The target is a DUF721 domain-containing protein from unclassified Candidatus Peregrinibacteria, and the sequence here may be just one domain of it. The site combines a helical surface with a neighbouring patch of strands.

Target sequence: MPFVPLSTLIPKTAAKYALKETLEASWVVYQCTQILNTDFPQLASSLQVSRYKNKILTIQTQTACVAQEIKLNQANFAKALKQKGIIVNKISLKIGSK

Starting nanobody sequence: EVQLVESGGGLVQAGGFLRLSCELRGSTISNYVMAWFRQAPGKEREFVAGMDSETVYAEFVKGRFTISRDNAKSTVYLQMSSLKPEDTAIYFCARINTSLDSSVGGNGLYWGRGTQVTVSS

Computed backbone of the complex, before any changes:
């Protein structure tokens, strides 16, 4: 057999799964952002929902105060997400955008 | 600035077909996941189809729709056939960040304005 590029060795099932994960992650990030804009509009300019993977939602915040505000409201946020069929096992807060 | 412009919607009879187009202006579609969503009145927006080098379809599509792209024209298509009245909705194109780091700001999606598809019985 002649040389086969590495990309052709990846099973179609794994590539389709990766695409499905990307689509789900983007949809979840969008929904989370909408909930934050609606329920916590005073914080929206000070945070950014950046990632959803393995049921872990990552939110970047400008300050520890904003991160603490999200932490104090985690239960309500998780409830709103669950009502949309989105399961979040952990919210990871990353402080600072520099 | 990045702008998505959908077109090709209209009124068709059940069993008919349409081809939707989505032109991305201000950027390339290469190396991005592109997707179609739809929203019927009073309902939440729902996934229809998405692609990079692979394709994924919602279960309700059942082989009736085909997503494709033309990277040279920065355009994504949705070929719809065997249309049903329940396919009536506004169809939205979206661009999704394909990087391993999904640190895109805010919502991870760029949306178009949508194009109306109406399927009469």

We number residues sequentially along each chain, without an antibody numbering scheme. Every structure and outcome we discuss is computed, and none is measured.

At the start, the binder's V33, F47, D52 and V56 gather around target L19 and L23, while its F37 and W111 meet target W27. Binder E54 and E44 form salt bridges with target K16 and K84, respectively. CDR3 reaches target S26, Y30 and S50. This design is our first running best.

## Round 1: V33E+S103E+G106P

Bearing V33E+S103E+G106P, the binder is predicted to bind far less strongly. The variant cannot be placed reliably, so we have only the old contacts. In CDR1, V33 rests against target L19 and L23; in CDR3, S103 meets target S50 and G106 grazes the surface. A charge beside two leucines is a plausible problem, but we cannot single out one substitution. We keep the starting design.

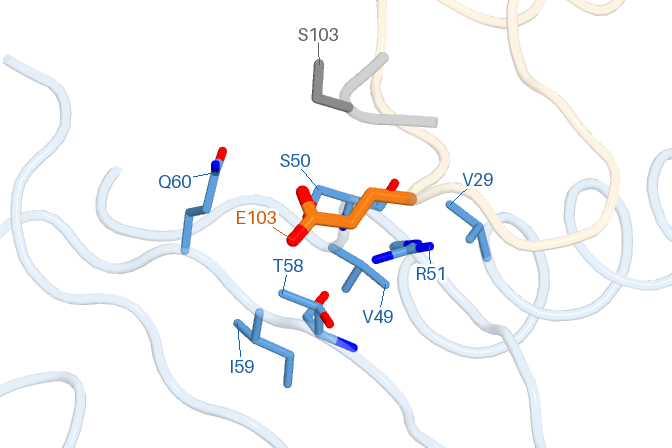
S103E laid onto the earlier pose near target S50, R51 and Q60, with the old side chain gray, the new one orange and target residues blue. These views use one predicted model apiece and draw its polar contacts as dashes; some don't hold up in repeat predictions, and the text doesn't count them.

## Round 2: L100D+G106P+G108I

Next to the running best, the L100D+G106P+G108I variant is expected to bind far better. Two CDR3 glycines that hardly reach the target now have side chains to offer: P106 lies against target T22, A25 and S26, and I108 against S26 and W27. Binder G105 gains a backbone hydrogen bond to the backbone of target S50, while binder L109 leaves target S26. Position 100 makes no lasting contact before or after.

Added nonpolar surface and a stiffer loop could both help, though the credit belongs to the set. All three substitutions carry forward.

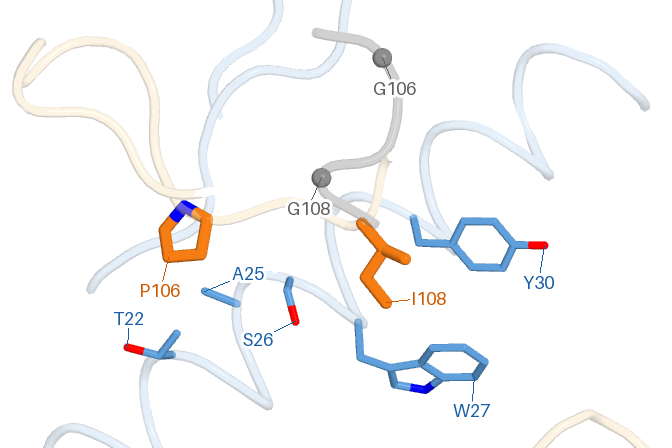
G106P and G108I beside target T22, A25, S26, W27 and Y30, with the old binder laid onto the new pose.

## Round 3: S103G+P106G+I108P

The predicted outcome for S103G+P106G+I108P is a loss of affinity. Neither new glycine holds a contact, and P108 only skims target V29 and S50, where isoleucine covers S26 and W27. Binder L109 moves onto target S26 and Y30, and binder E54 loses its salt bridge to K16. L109 apparently cannot make up for what the loop surrenders, and the running best stands.

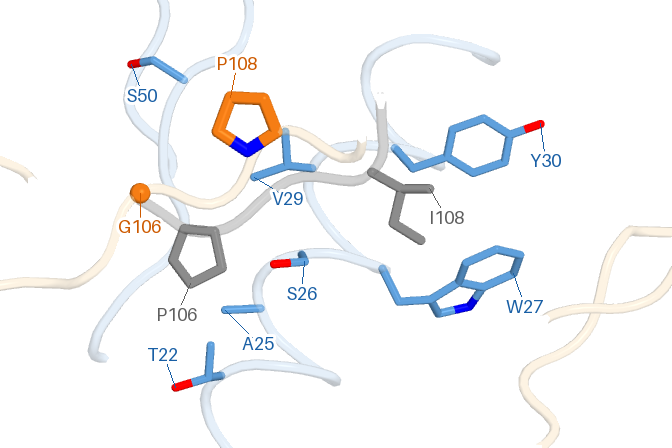
P106G and I108P near target T22, A25, S26, W27 and V29.

## Round 4: S103M

S103M is likely a setback for binding. Serine lightly touches target S50, R51 and Q60, and methionine does no more than brush Q48 and Q60. Meanwhile, binder P106 trades target T22 and S26 for R51, and the salt bridge from binder E54 to K16 disappears. In this loop, the longer side chain seems to disturb its neighbours without finding a seat of its own. We leave it behind.

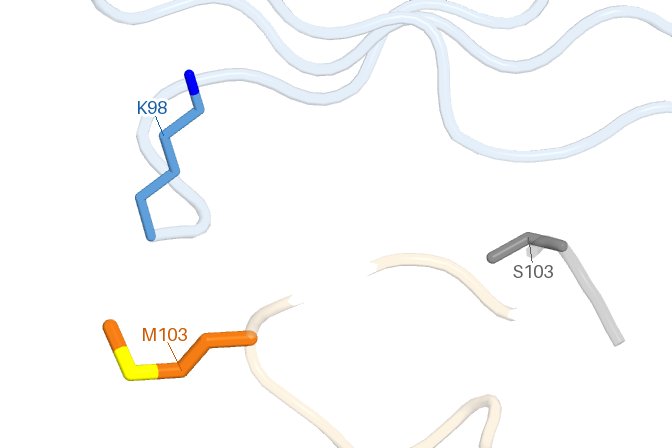
S103M with target K98, the old binder laid onto the new pose.

## Round 5: S102G+S103M+V104N+N107V

With S102G+S103M+V104N+N107V, predicted binding improves relative to the running best. This time M103 lies along target Q60 and K94 and makes a backbone hydrogen bond to S50. N104 hydrogen-bonds to target Q60, where valine only grazes S50. Binder D100 gains a salt bridge with target R51, and I108 extends to target Y30.

There are costs. Position 102 loses its backbone hydrogen bond to target R51, position 107 loosens on target V29, P106 leaves target S26, and the bridge from binder E54 to K16 goes. Since methionine alone is unfavorable, its effect probably depends on the surrounding loop. All four substitutions carry forward.

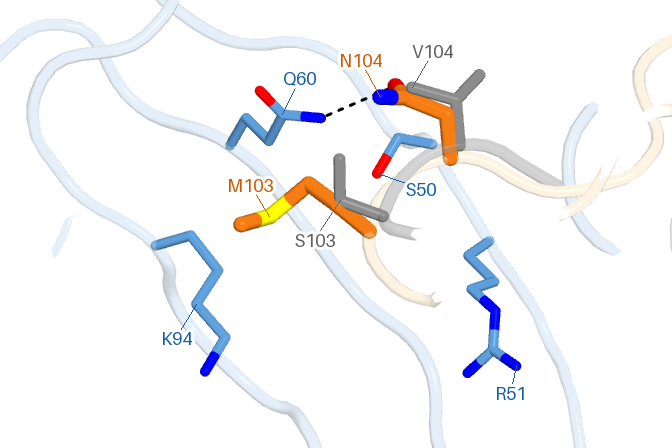
S103M and V104N beside target S50, R51, Q60 and K94.

## Round 6: I108L

Bearing I108L, the binder is modelled as binding far less strongly. Isoleucine sits against target S26, W27 and Y30, whereas leucine loses all three and merely brushes Q48. These side chains are isomers, so greasiness alone is not enough. Isoleucine branches closer to the backbone, which may suit both the aromatic patch and the loop's shape. I108 stays.

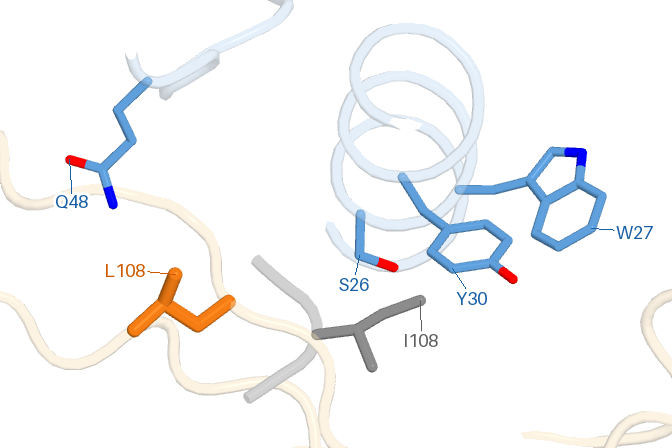
I108L with target S26, W27, Y30 and Q48.

## Round 7: I108N

Compared with the running best, the I108N variant is predicted to bind far worse. The polar amide finds no regular partner in place of target S26, W27 and Y30. Binder P106 and V107 make new contacts with target S50, and V107 with A25, but D100 loses target R51 and M103 loses its hydrogen bond to S50. This suggests that I108 anchors the rest of the loop, and we keep it.

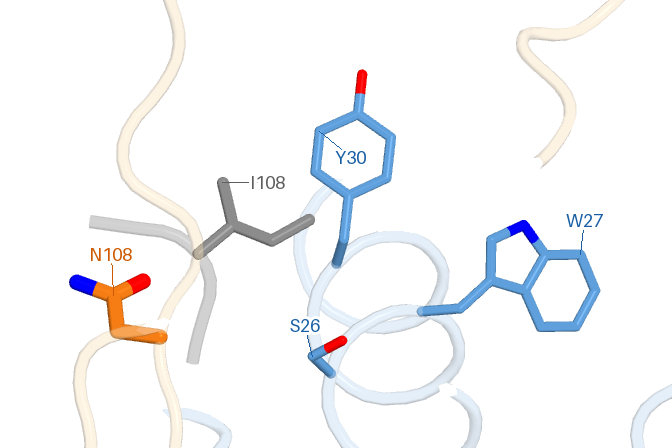
I108N near target S26, W27 and Y30.

## Round 8: V33W+G50S+E54Y+I108V

For V33W+G50S+E54Y+I108V, the prediction is a large loss of affinity, with no trustworthy placement on the target. In the running best, binder V33 and, more loosely, G50 face target L19 and L23, while E54 meets target A15 and K16. Larger side chains could crowd that helix, and valine at 108 offers less surface to target W27 and Y30. We cannot separate these effects, and none of the four is kept.

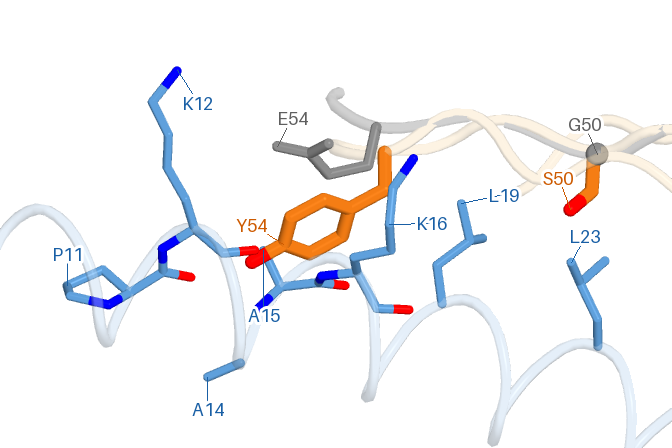
E54Y and G50S laid onto the earlier pose near target A15, K16, L19 and L23.

## Round 9: L109E

L109E is likely an improvement in binding. At this stage, neither leucine nor glutamate at this CDR3 position keeps a contact with the target, so the contacts do not explain the gain. A charged residue may suit a spot left facing solvent, but that is conjecture. E109 joins the running best.

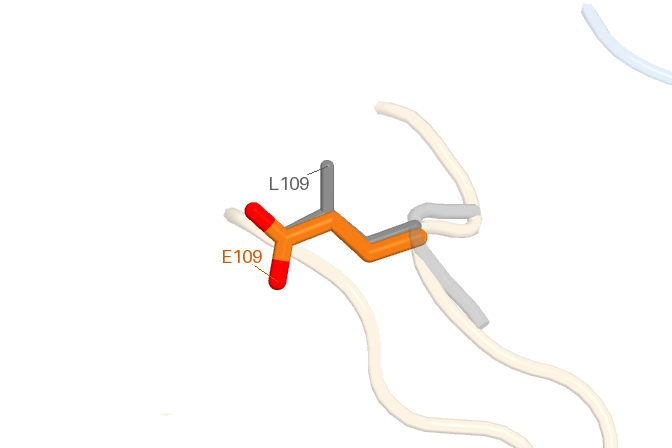
L109E, with no target residue close enough to be drawn.

## Round 10: G50D

With G50D, computed binding deteriorates sharply, and no dependable complex emerges. This CDR2 glycine sits just within reach of target L19 and L23. Aspartate presumably brings both bulk and an unpaired charge into a tight, nonpolar space. The binder keeps G50.

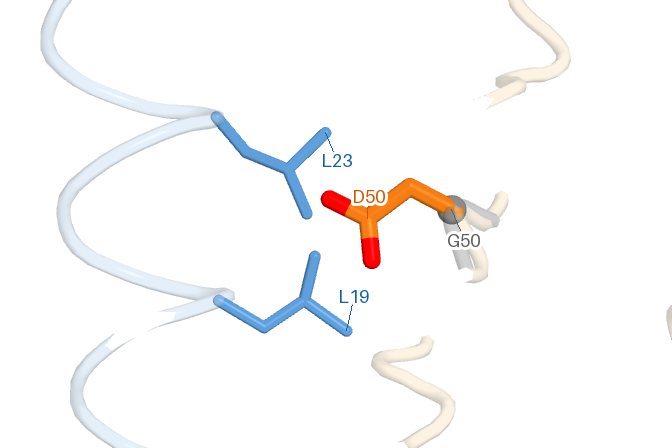
G50D laid onto the earlier pose beside target L19 and L23.

## Round 11: D52V+E54R+M103Y+P106W

Carrying D52V+E54R+M103Y+P106W, the binder is expected to bind far less strongly. It also adopts a different pose. In CDR2, position 52 moves from target L19 to W27 and Y30, and position 54 from A15 and K16 to S26, V29 and S50. In CDR3, Y103 abandons the strands for target L6, S7 and K20, while W106 exchanges T22 and A25 for L6, L23 and W27.

Arginine near target K16, or the two bulky rings, may disfavor the original arrangement. New contacts need not add up to a better interface, and the running best is unchanged.

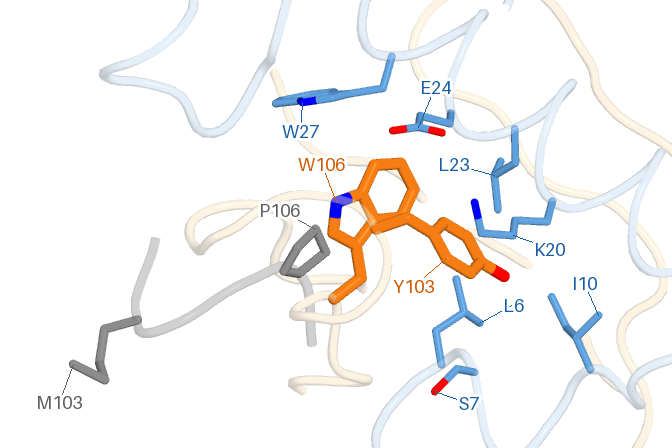
M103Y and P106W near target L6, S7, K20, L23 and W27, with the old binder laid onto the new pose.

## Round 12: M103Q

Next to the running best, the M103Q variant is predicted to bind about equally well. Glutamine preserves the backbone hydrogen bond to target S50 but gives up methionine's contacts with Q60 and K94. Binder N104 also loses its hydrogen bond to Q60. Those side-chain contacts therefore look dispensable, at least with another long, flexible residue here. We stay with M103.

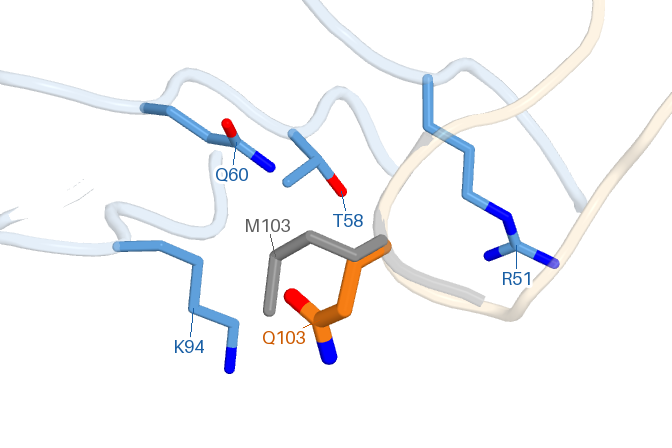
M103Q near target R51, T58, Q60 and K94.

## Round 13: P106G

The computed result for P106G is a large loss of affinity. Proline's ring rests on target T22 and A25; glycine instead makes a backbone hydrogen bond with S26, and binder V107 meets target S50. Elsewhere, binder T98 loses target T22, D100 its salt bridge to R51, and M103 its contact with K94. Proline probably both fills space and holds the loop in shape, so losing it is felt well beyond its own position. P106 remains.

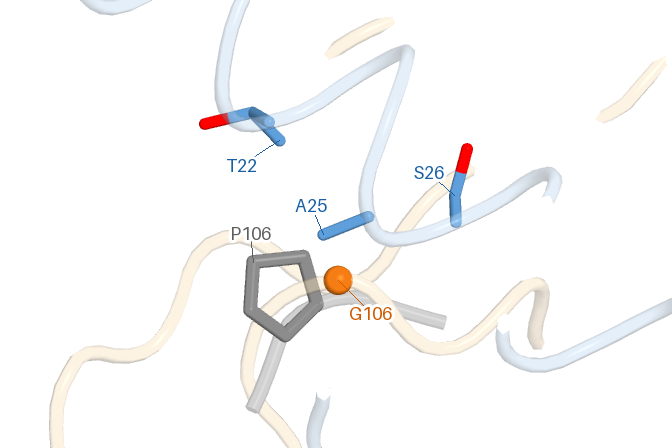
P106G beside target T22, A25 and S26.

## Round 14: V107I

V107I is likely a wash for binding. Both side chains make only glancing contact with target S26, V29 and S50. The extra carbon seems to find nothing to fill, and we keep valine.

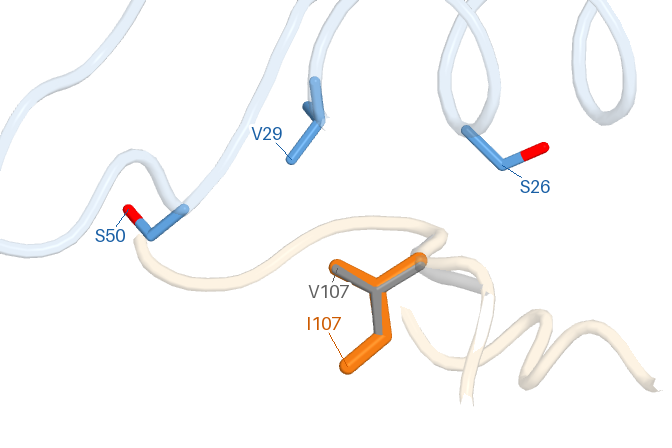
V107I near target S26, V29 and S50.

## Round 15: D100T+M103G+P106G+I108R

With D100T+M103G+P106G+I108R, predicted binding falls far below the running best, and the model gives no credible pose. These substitutions remove the charge that pairs with target R51, the side chain along Q60 and K94, the ring on T22 and A25, and the isoleucine on W27 and Y30. P106G is already costly alone, but we cannot divide the blame here. None carries forward.

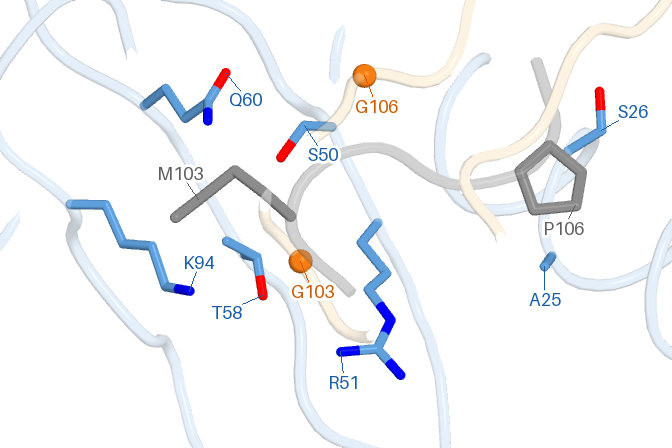
M103G and P106G near target A25, S26, S50, Q60 and K94.

## Round 16: I96L

Bearing I96L, the binder is predicted to bind with roughly unchanged strength. At the base of CDR3, isoleucine contacts target S26, and leucine adds T22 and L23 without a clear benefit. The exchange that is so costly at position 108 is tolerated here, perhaps because this spot is less particular about shape. We keep I96.

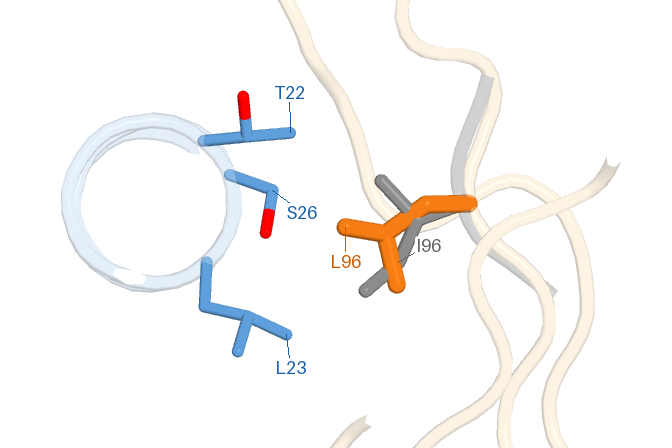
I96L beside target T22, L23 and S26.

## What this target wants

The overall best is the design from round 9, carrying L100D+S102G+S103M+V104N+G106P+N107V+G108I+L109E, all in CDR3. It is predicted to bind far better than the start, and its interface is modelled with confidence.

Final sequence: EVQLVESGGGLVQAGGFLRLSCELRGSTISNYVMAWFRQAPGKEREFVAGMDSETVYAEFVKGRFTISRDNAKSTVYLQMSSLKPEDTAIYFCARINTSDDGMNGPVIEYWGRGTQVTVSS

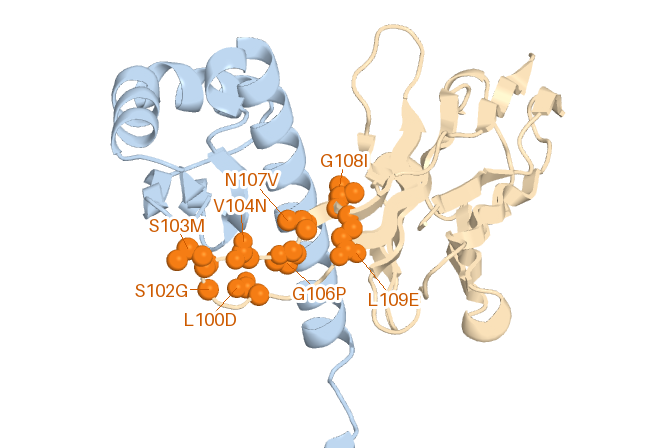
The whole final complex, with the target pale blue, the binder pale orange and side chains that differ from the start as orange spheres.

The predictions favor a CDR3 that spans the helix and the strands. The clearest requirements are proline at binder position 106, against target T22 and A25, and isoleucine at 108, against target S26, W27 and Y30. Toward the strands, the favored loop pairs acidic D100 with target R51 and offers backbone hydrogen bonds from positions 103 and 105 to target S50, though these contacts are not tested separately. Glutamate is preferred to leucine at 109, for reasons the contacts leave open.

Around this loop, the best design retains nonpolar V33, F47 and V56 and tiny G50 by the target's L19 and L23. Its aromatic F37 and W111 stay on target W27, and E44 pairs with target K84. There is some freedom elsewhere in the binder: methionine or glutamine at 103, valine or isoleucine at 107, and isoleucine or leucine at 96.

The predictions argue against aspartate at binder position 50, glycine at 106, and leucine or asparagine at 108. More tentatively, since the evidence comes from combined substitutions, they also discourage charge or extra bulk at position 33, facing the target's leucines.